# Nanobody mutations against a GYD domain-containing protein

The target is a GYD domain-containing protein from Chloroflexota.

Target sequence: MAQYLWQSSLTSAAWKGIMSGDQSAISGELGSTAENFGGSVLHSWVAFGENDFIALVEMPSNENMAAFVLAMTVNGFYSQGKTTVLLSTDESGGALDQAAAYHNLG

Starting nanobody, numbered sequentially rather than by an antibody scheme: QVQLVESGGGLVQAGGSLRLSCAASGFTLNSGVLHWYRQAPGKEREWVAAINLKTGNTHYADSVKGRFTISRDNAKNTVYLQMNSLKPEDTAVYYCNVRESLPGGDTLDYWGQGTQVTVSS

Folding the sequences together gives this model.
């Protein structure tokens, strides 16, 4: 499993749903869509800033994450998504070791 | 009382097969995702495979594609991992895990105790 930070803007349809008290339906669709692609939404937040919505997502592969993002984009609740692939401590340590070896630093 | 119990582990020669079971009690395996993970000594836990418990859709790590197959028996509330063409690098403790995403962005997360698989060369 790999982890991803997904950041997006909420559409007017999503905001209308939230303001009318239908927030759980939007959250439930996010979770069920992630599960459809073999993953999970580990955490999510409504945010104030450049992005309106942030989710920590776990997926089996980059392909599964891309399918999730496409499916969420088609829903009409999310737009302008950014996906960041997150590294584990072991992955980031391995990358540092490779870079250090390239520069003769360790 | 919610439990996941793995079974079917053991010692097998390279090229052999095993079938692991994950039996649930205290809840029904009908929603969320059931995952198989494995952990070799001194290594991080590695994801192996998953089944969506509602749709039956399956997903596999590249290292096990074509060798491992998930199936289930709803009457026994059990998910299976058929492991074929086993290699020494498949040696690990195998865990089943059920996750379900909740409204509001939290996750239910249940783990079994694990079953040992040892593949000798």

Every structure here, and every rise, fall or lack of change in binding, is computed rather than measured.

## Design 1: V33T and L102Y

Q: The binder's Val33, in CDR1, rests against target Glu35, while its Leu102, in CDR3, has no lasting contact. How does predicted binding shift, if at all, with V33T and L102Y?

A: It shifts downward, and the variant cannot be placed reliably. A polar Thr33 or a bulkier Tyr102 could be responsible. The starting nanobody remains the baseline.

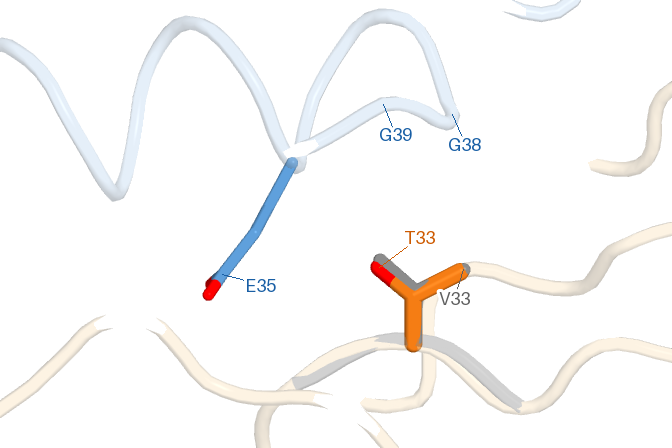
V33T on the baseline pose near target Glu35, Gly38 and Gly39, with the old side chain gray, the new one orange and target residues blue. The close-ups each come from a single predicted structure, whose polar contacts are dashed; some don't hold up in repeat predictions, and the text doesn't count them.

## Design 2: G32K

Q: Gly32, in CDR1, grazes target Glu35. Up, down or flat: predicted binding after G32K?

A: Down, with no dependable pose. Although lysine could pair with glutamate, the loop may need glycine's small size or flexibility.

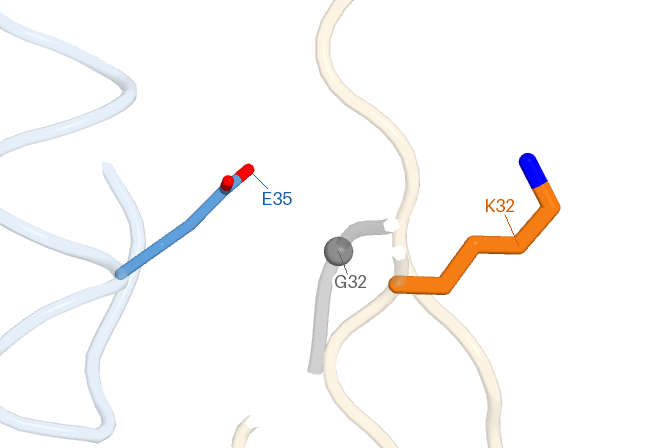
G32K overlaid on the baseline pose beside target Glu35.

## Design 3: T107P

Q: Thr107, in CDR3, hydrogen-bonds to the backbone of target Val41, in a strand. Does T107P reduce predicted binding?

A: Yes, it does, and the pose becomes uncertain. Proline cannot donate a hydrogen bond, and its ring may force CDR3 into an unsuitable shape.

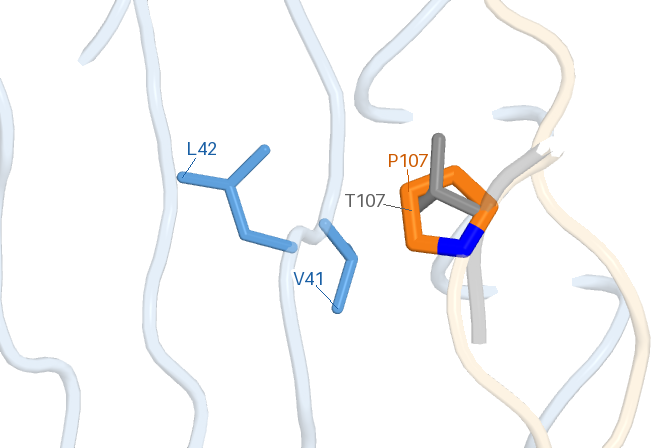
T107P with target Val41 and Leu42.

## Design 4: G104S and T107E

Q: In CDR3, Gly104 brushes target Ser27 and Thr107 bonds to the target's Val41 backbone. With G104S and T107E, is affinity expected to rise or fall against the baseline?

A: It falls, and no convincing pose emerges. A charge may be unwelcome beside the target's nonpolar Val41 and Leu42, but the mutations' effects cannot be separated.

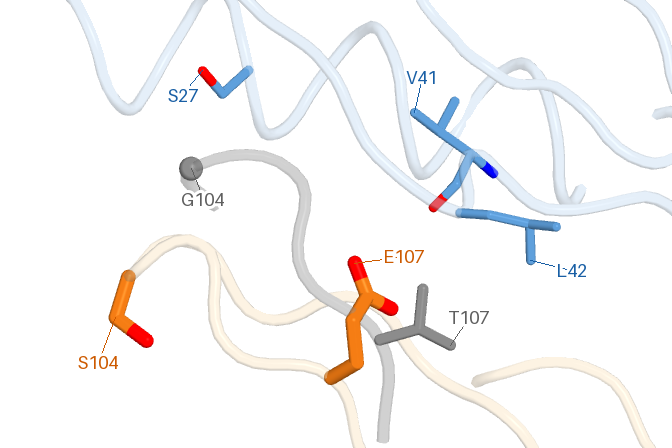
G104S and T107E on the baseline pose, with target Ser27, Val41 and Leu42.

## Design 5: N57A

Q: Asn57, in CDR2, makes only glancing contact with target Asn36. Which way, if any, does N57A move modelled binding?

A: Downward, leaving the placement in doubt. So faint a contact does not explain the loss, though the amide might help shape CDR2.

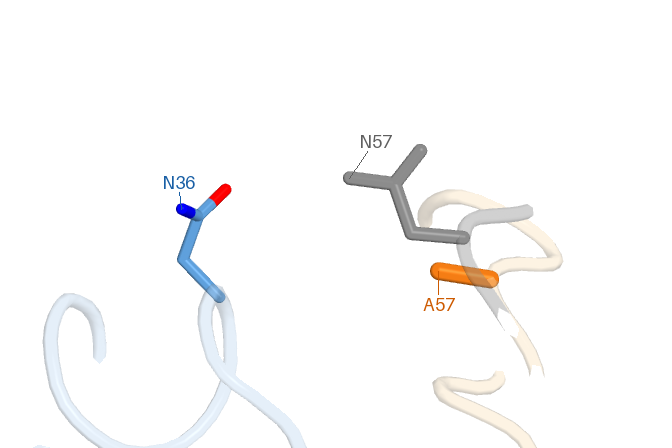
N57A beside target Asn36.

## Design 6: R99H

Q: Arg99, in CDR3, forms a salt bridge with target Glu58. Predicted binding after R99H: up, down or flat?

A: Down, without a trustworthy pose. Shorter and mostly uncharged, histidine probably gives up the salt bridge and offers nothing in exchange.

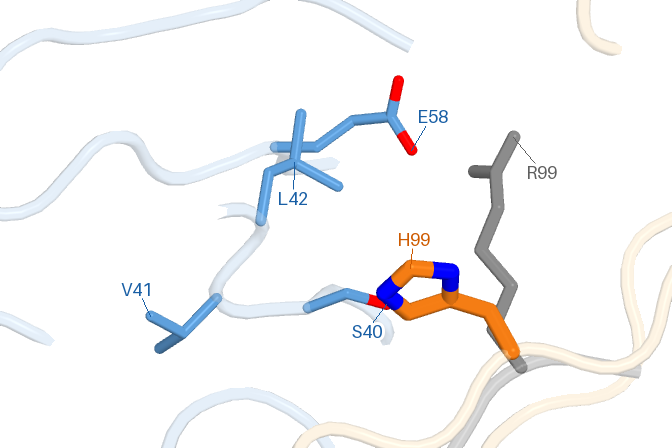
R99H with target Ser40, Val41, Leu42 and Glu58.

## Design 7: A50T and T107I

Q: Ala50, in CDR2, just reaches target Gly38, and Thr107 still bonds to the target's Val41 backbone. Do A50T and T107I reduce predicted binding?

A: No, they increase it. Thr50 settles against Gly38, and Ile107 trades the hydrogen bond for nonpolar contact with target Leu42. The binder's framework Glu44 also gains a hydrogen bond to the backbone of target Asp90. Closer packing plausibly helps, though neither mutation can be credited alone. Both enter the baseline.

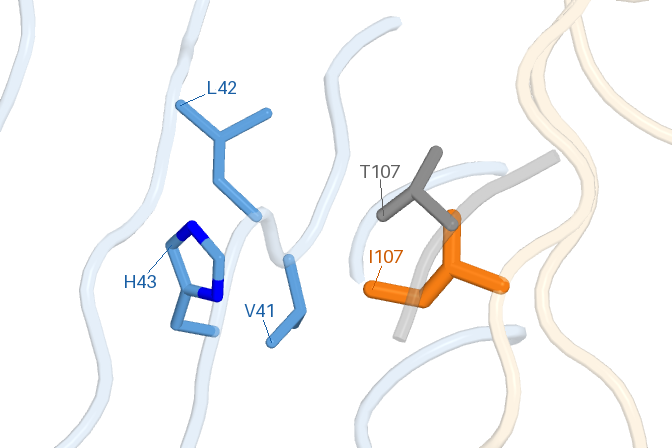
T107I with target Val41, Leu42 and His43.

## Design 8: P103Y

Q: Pro103, in CDR3, has no persistent contact with the target. Does the P103Y variant gain or lose predicted affinity compared with the baseline?

A: Neither; it is roughly conserved. Tyr103 lies against target Ser24 and Ala25, but hydrogen bonds from binder Tyr37 to target Glu58 and from binder Glu44 to target Asp90 disappear. Gains and losses may cancel, and Pro103 stays.

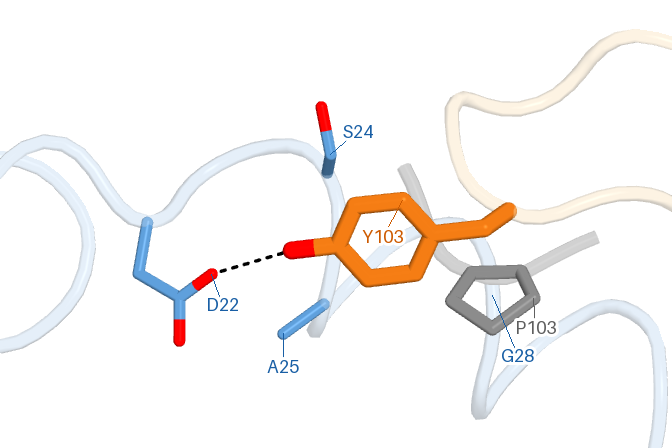
P103Y with target Asp22, Ser24, Ala25 and Gly28.

## Design 9: T50H

Q: The binder's Thr50 sits against Gly38 in a target loop. How does computed binding shift, if at all, with T50H?

A: It shifts sharply downward, and the complex has no reliable arrangement. The target's backbone comes close here, probably leaving too little room for a ring.

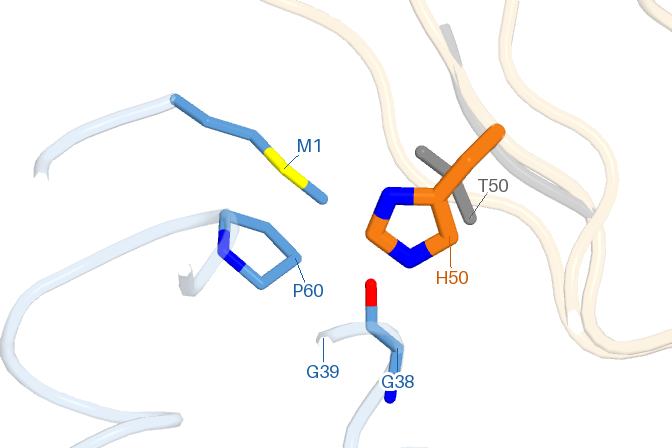
T50H on the baseline pose near target Met1, Gly38, Gly39 and Pro60.

## Design 10: T50F

Q: Phenylalanine offers a nonpolar replacement for the same Thr50, next to target Gly38. Up, down or flat: predicted binding after T50F?

A: Far down, again without a credible pose. Polar and nonpolar rings both fare badly where alanine and threonine fit, which points to size as the problem.

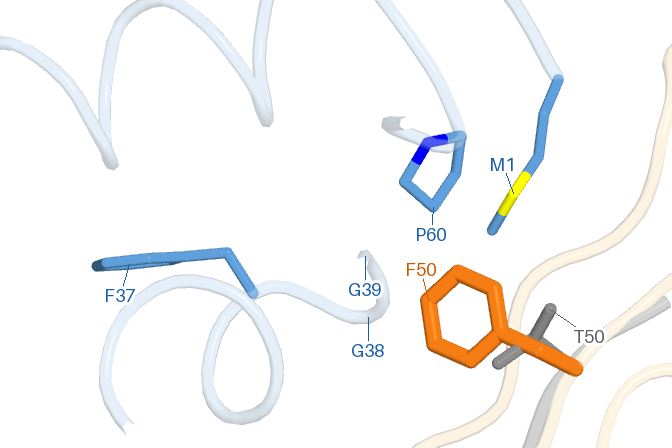
T50F on the baseline pose near target Met1, Phe37, Gly38, Gly39 and Pro60.

## Design 11: G104N

Q: The binder's Gly104 now skims target Ser24 and Ser27. Does G104N reduce modelled binding?

A: No, it holds about level. Asn104 only brushes Ser24, so this position seems peripheral. That tolerance hints that T107E was the trouble in design 4, although serine is not tested alone. Gly104 stays.

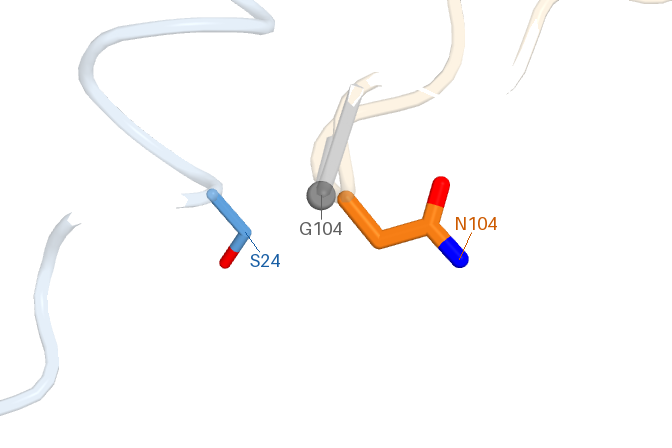
G104N beside target Ser24.

## Design 12: H59F

Q: His59, in CDR2, lies against target Gly38 and Pro60. Does the H59F variant gain or lose predicted affinity relative to the baseline?

A: It gains. Phe59 keeps those contacts and extends to target Phe37 and Asn64. A fully nonpolar ring probably suits this largely hydrophobic patch better than histidine does. H59F joins the baseline.

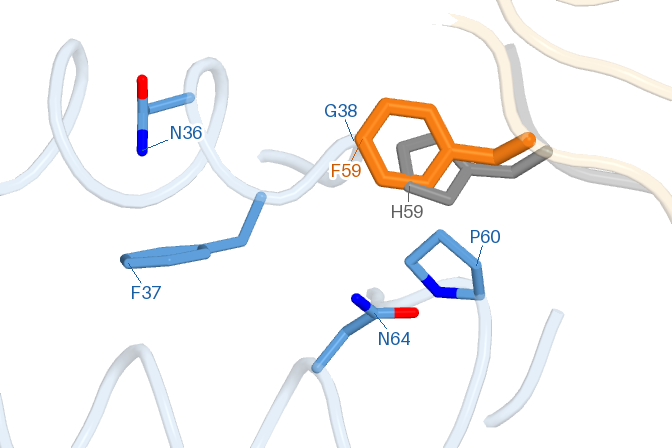
H59F with target Asn36, Phe37, Gly38, Pro60 and Asn64.

## Design 13: G105Y

Q: Gly105, in CDR3, lightly touches target Ser27. What shift, if any, is expected in binding with G105Y?

A: Essentially none. Tyr105 meets target Ser27, Leu30 and Phe53 and hydrogen-bonds to target Tyr78, while binder Pro103 comes against target Ser24. These additions do not explain the flat result; losing glycine's flexibility might offset them. The baseline is unchanged.

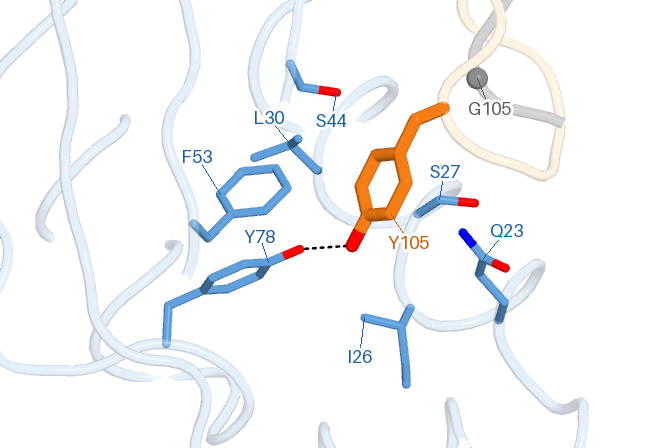
G105Y with target Ser27, Leu30, Phe53 and Tyr78.

## Design 14: E100Q and I107V

Q: In CDR3, Glu100 grazes target Glu35 and Ile107 leans on target Leu42. Up, down or flat: computed binding after E100Q and I107V?

A: About flat. Gln100 still grazes Glu35, and the shorter Val107 only brushes target Val41 and Leu42. Removing a like charge might balance looser packing, or neither may matter much. Neither is kept.

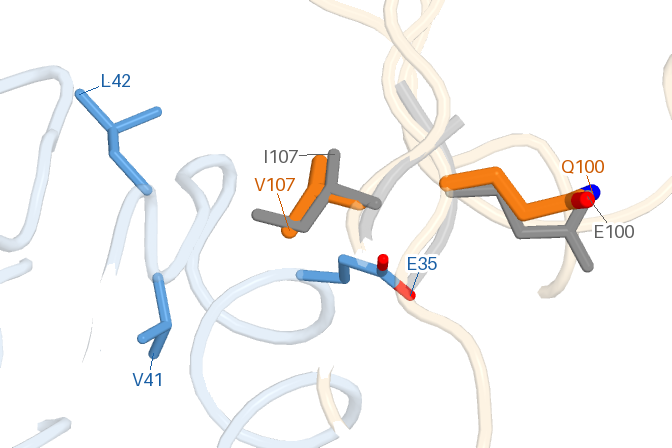
E100Q and I107V with target Glu35, Val41 and Leu42.

## Design 15: F59Y and S101R

Q: Phe59 covers target Phe37, Gly38, Pro60 and Asn64. Ser101, in CDR3, rests on target Gly31 and hydrogen-bonds to target Glu35 through both backbone and side chain. Do F59Y and S101R reduce predicted binding?

A: Yes, they reduce it. Tyr59 bonds to the target's Asn36 backbone but leaves Asn64. Arg101 keeps the Gly31 contact and backbone bond, touches target Val41 and bonds to target Ser27 and Ser44, but loses the side-chain bond to Glu35. Binder His35, Arg99 and Pro103 also gain contacts. What is lost may outweigh all these additions, though either mutation could be responsible.

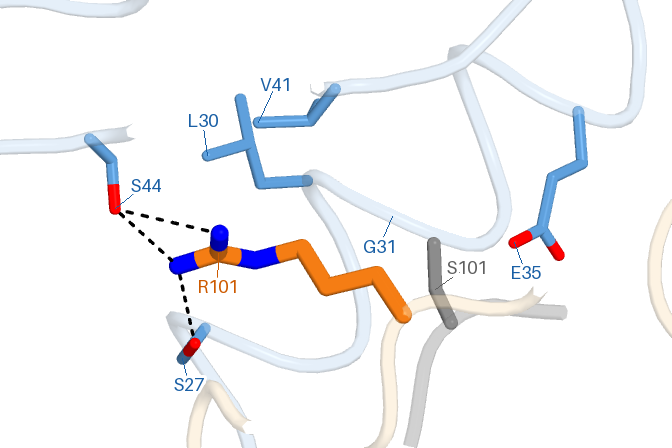
S101R with target Ser27, Gly31, Glu35, Val41 and Ser44.

## Design 16: S101D

Q: The binder's Ser101 lies on target Gly31 and offers its hydroxyl to target Glu35. With S101D alone, does the variant gain or lose predicted affinity against the baseline?

A: It loses a great deal. Asp101 retains the Gly31 contact and backbone bond but puts a negative charge beside Glu35. Binder Arg99 also leaves target Glu58 for the target's Val41 backbone. Repulsion in place of a hydrogen bond is the likely cause.

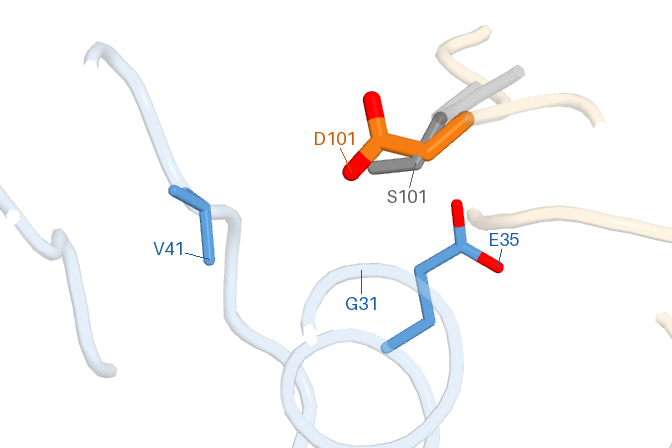
S101D with target Gly31, Glu35 and Val41.

## Design 17: R99W

Q: In the baseline, Arg99 remains paired with target Glu58. How does predicted binding shift, if at all, with R99W?

A: It hardly shifts. The salt bridge goes, but Trp99 lies across target Ser40 and Leu42, and binder His35 bonds to Ser40. A large ring apparently compensates where the smaller histidine, on an earlier baseline, does not. Arg99 stays.

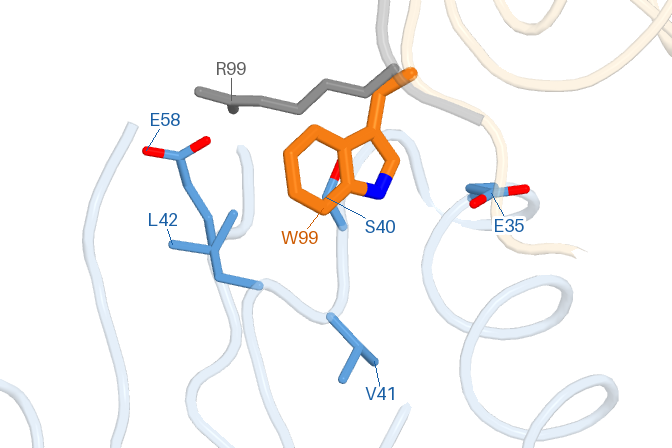
R99W with target Glu35, Ser40, Val41, Leu42 and Glu58.

## Design 18: N52S

Q: Asn52, in CDR2, hydrogen-bonds to the backbone of target Glu35. Up, down or flat: predicted binding after N52S?

A: Up. Ser52 preserves that bond, binder Val33 gains contact with target Gly38, and binder Asn57 now bonds to the backbone and side chain of target Asn36. The smaller residue probably lets its neighbors draw closer. N52S is kept.

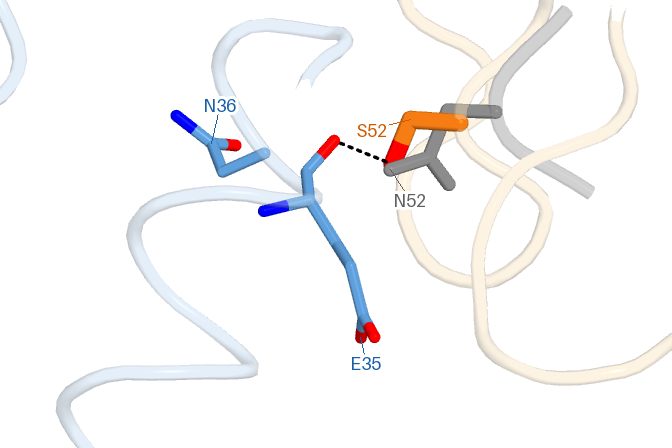
N52S with target Glu35 and Asn36.

## The final nanobody

Design 18 is the best overall, carrying A50T, N52S, H59F and T107I. Its predicted binding is far better than the starting nanobody's, with moderate confidence in the modelled interface.

Final sequence: QVQLVESGGGLVQAGGSLRLSCAASGFTLNSGVLHWYRQAPGKEREWVATISLKTGNTFYADSVKGRFTISRDNAKNTVYLQMNSLKPEDTAVYYCNVRESLPGGDILDYWGQGTQVTVSS

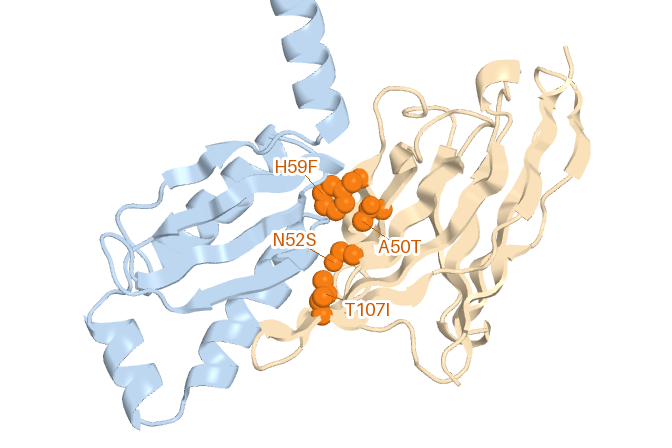
The final complex, with the target pale blue, the binder pale orange and side chains that differ from the start as orange spheres.

## What this target wants

The predictions favor a close fit around the target's helix end and loop, from Glu35 to Gly38. On the binder, that means small residues at 50 and 52, a serine at 101 donating a hydrogen bond to Glu35, and Asn57 bonding to Asn36, with Val33 and Thr55 packed alongside.

They also favor nonpolar cover nearby: binder Phe59 over target Phe37 and Pro60, framework Trp47 on target Met1 and Pro60, and Ile107 on target Leu42, though isoleucine's benefit appears only together with Thr50. Position 99 can use either arginine's salt bridge to target Glu58 or tryptophan's broad face against the neighboring strand.

The clearest things to avoid are rings at binder position 50 and a negative charge at 101. Lys32, Ala57, His99 and Pro107 are also disfavored. Larger side chains at 103 to 105 bring no predicted gain, even when they touch more of the target.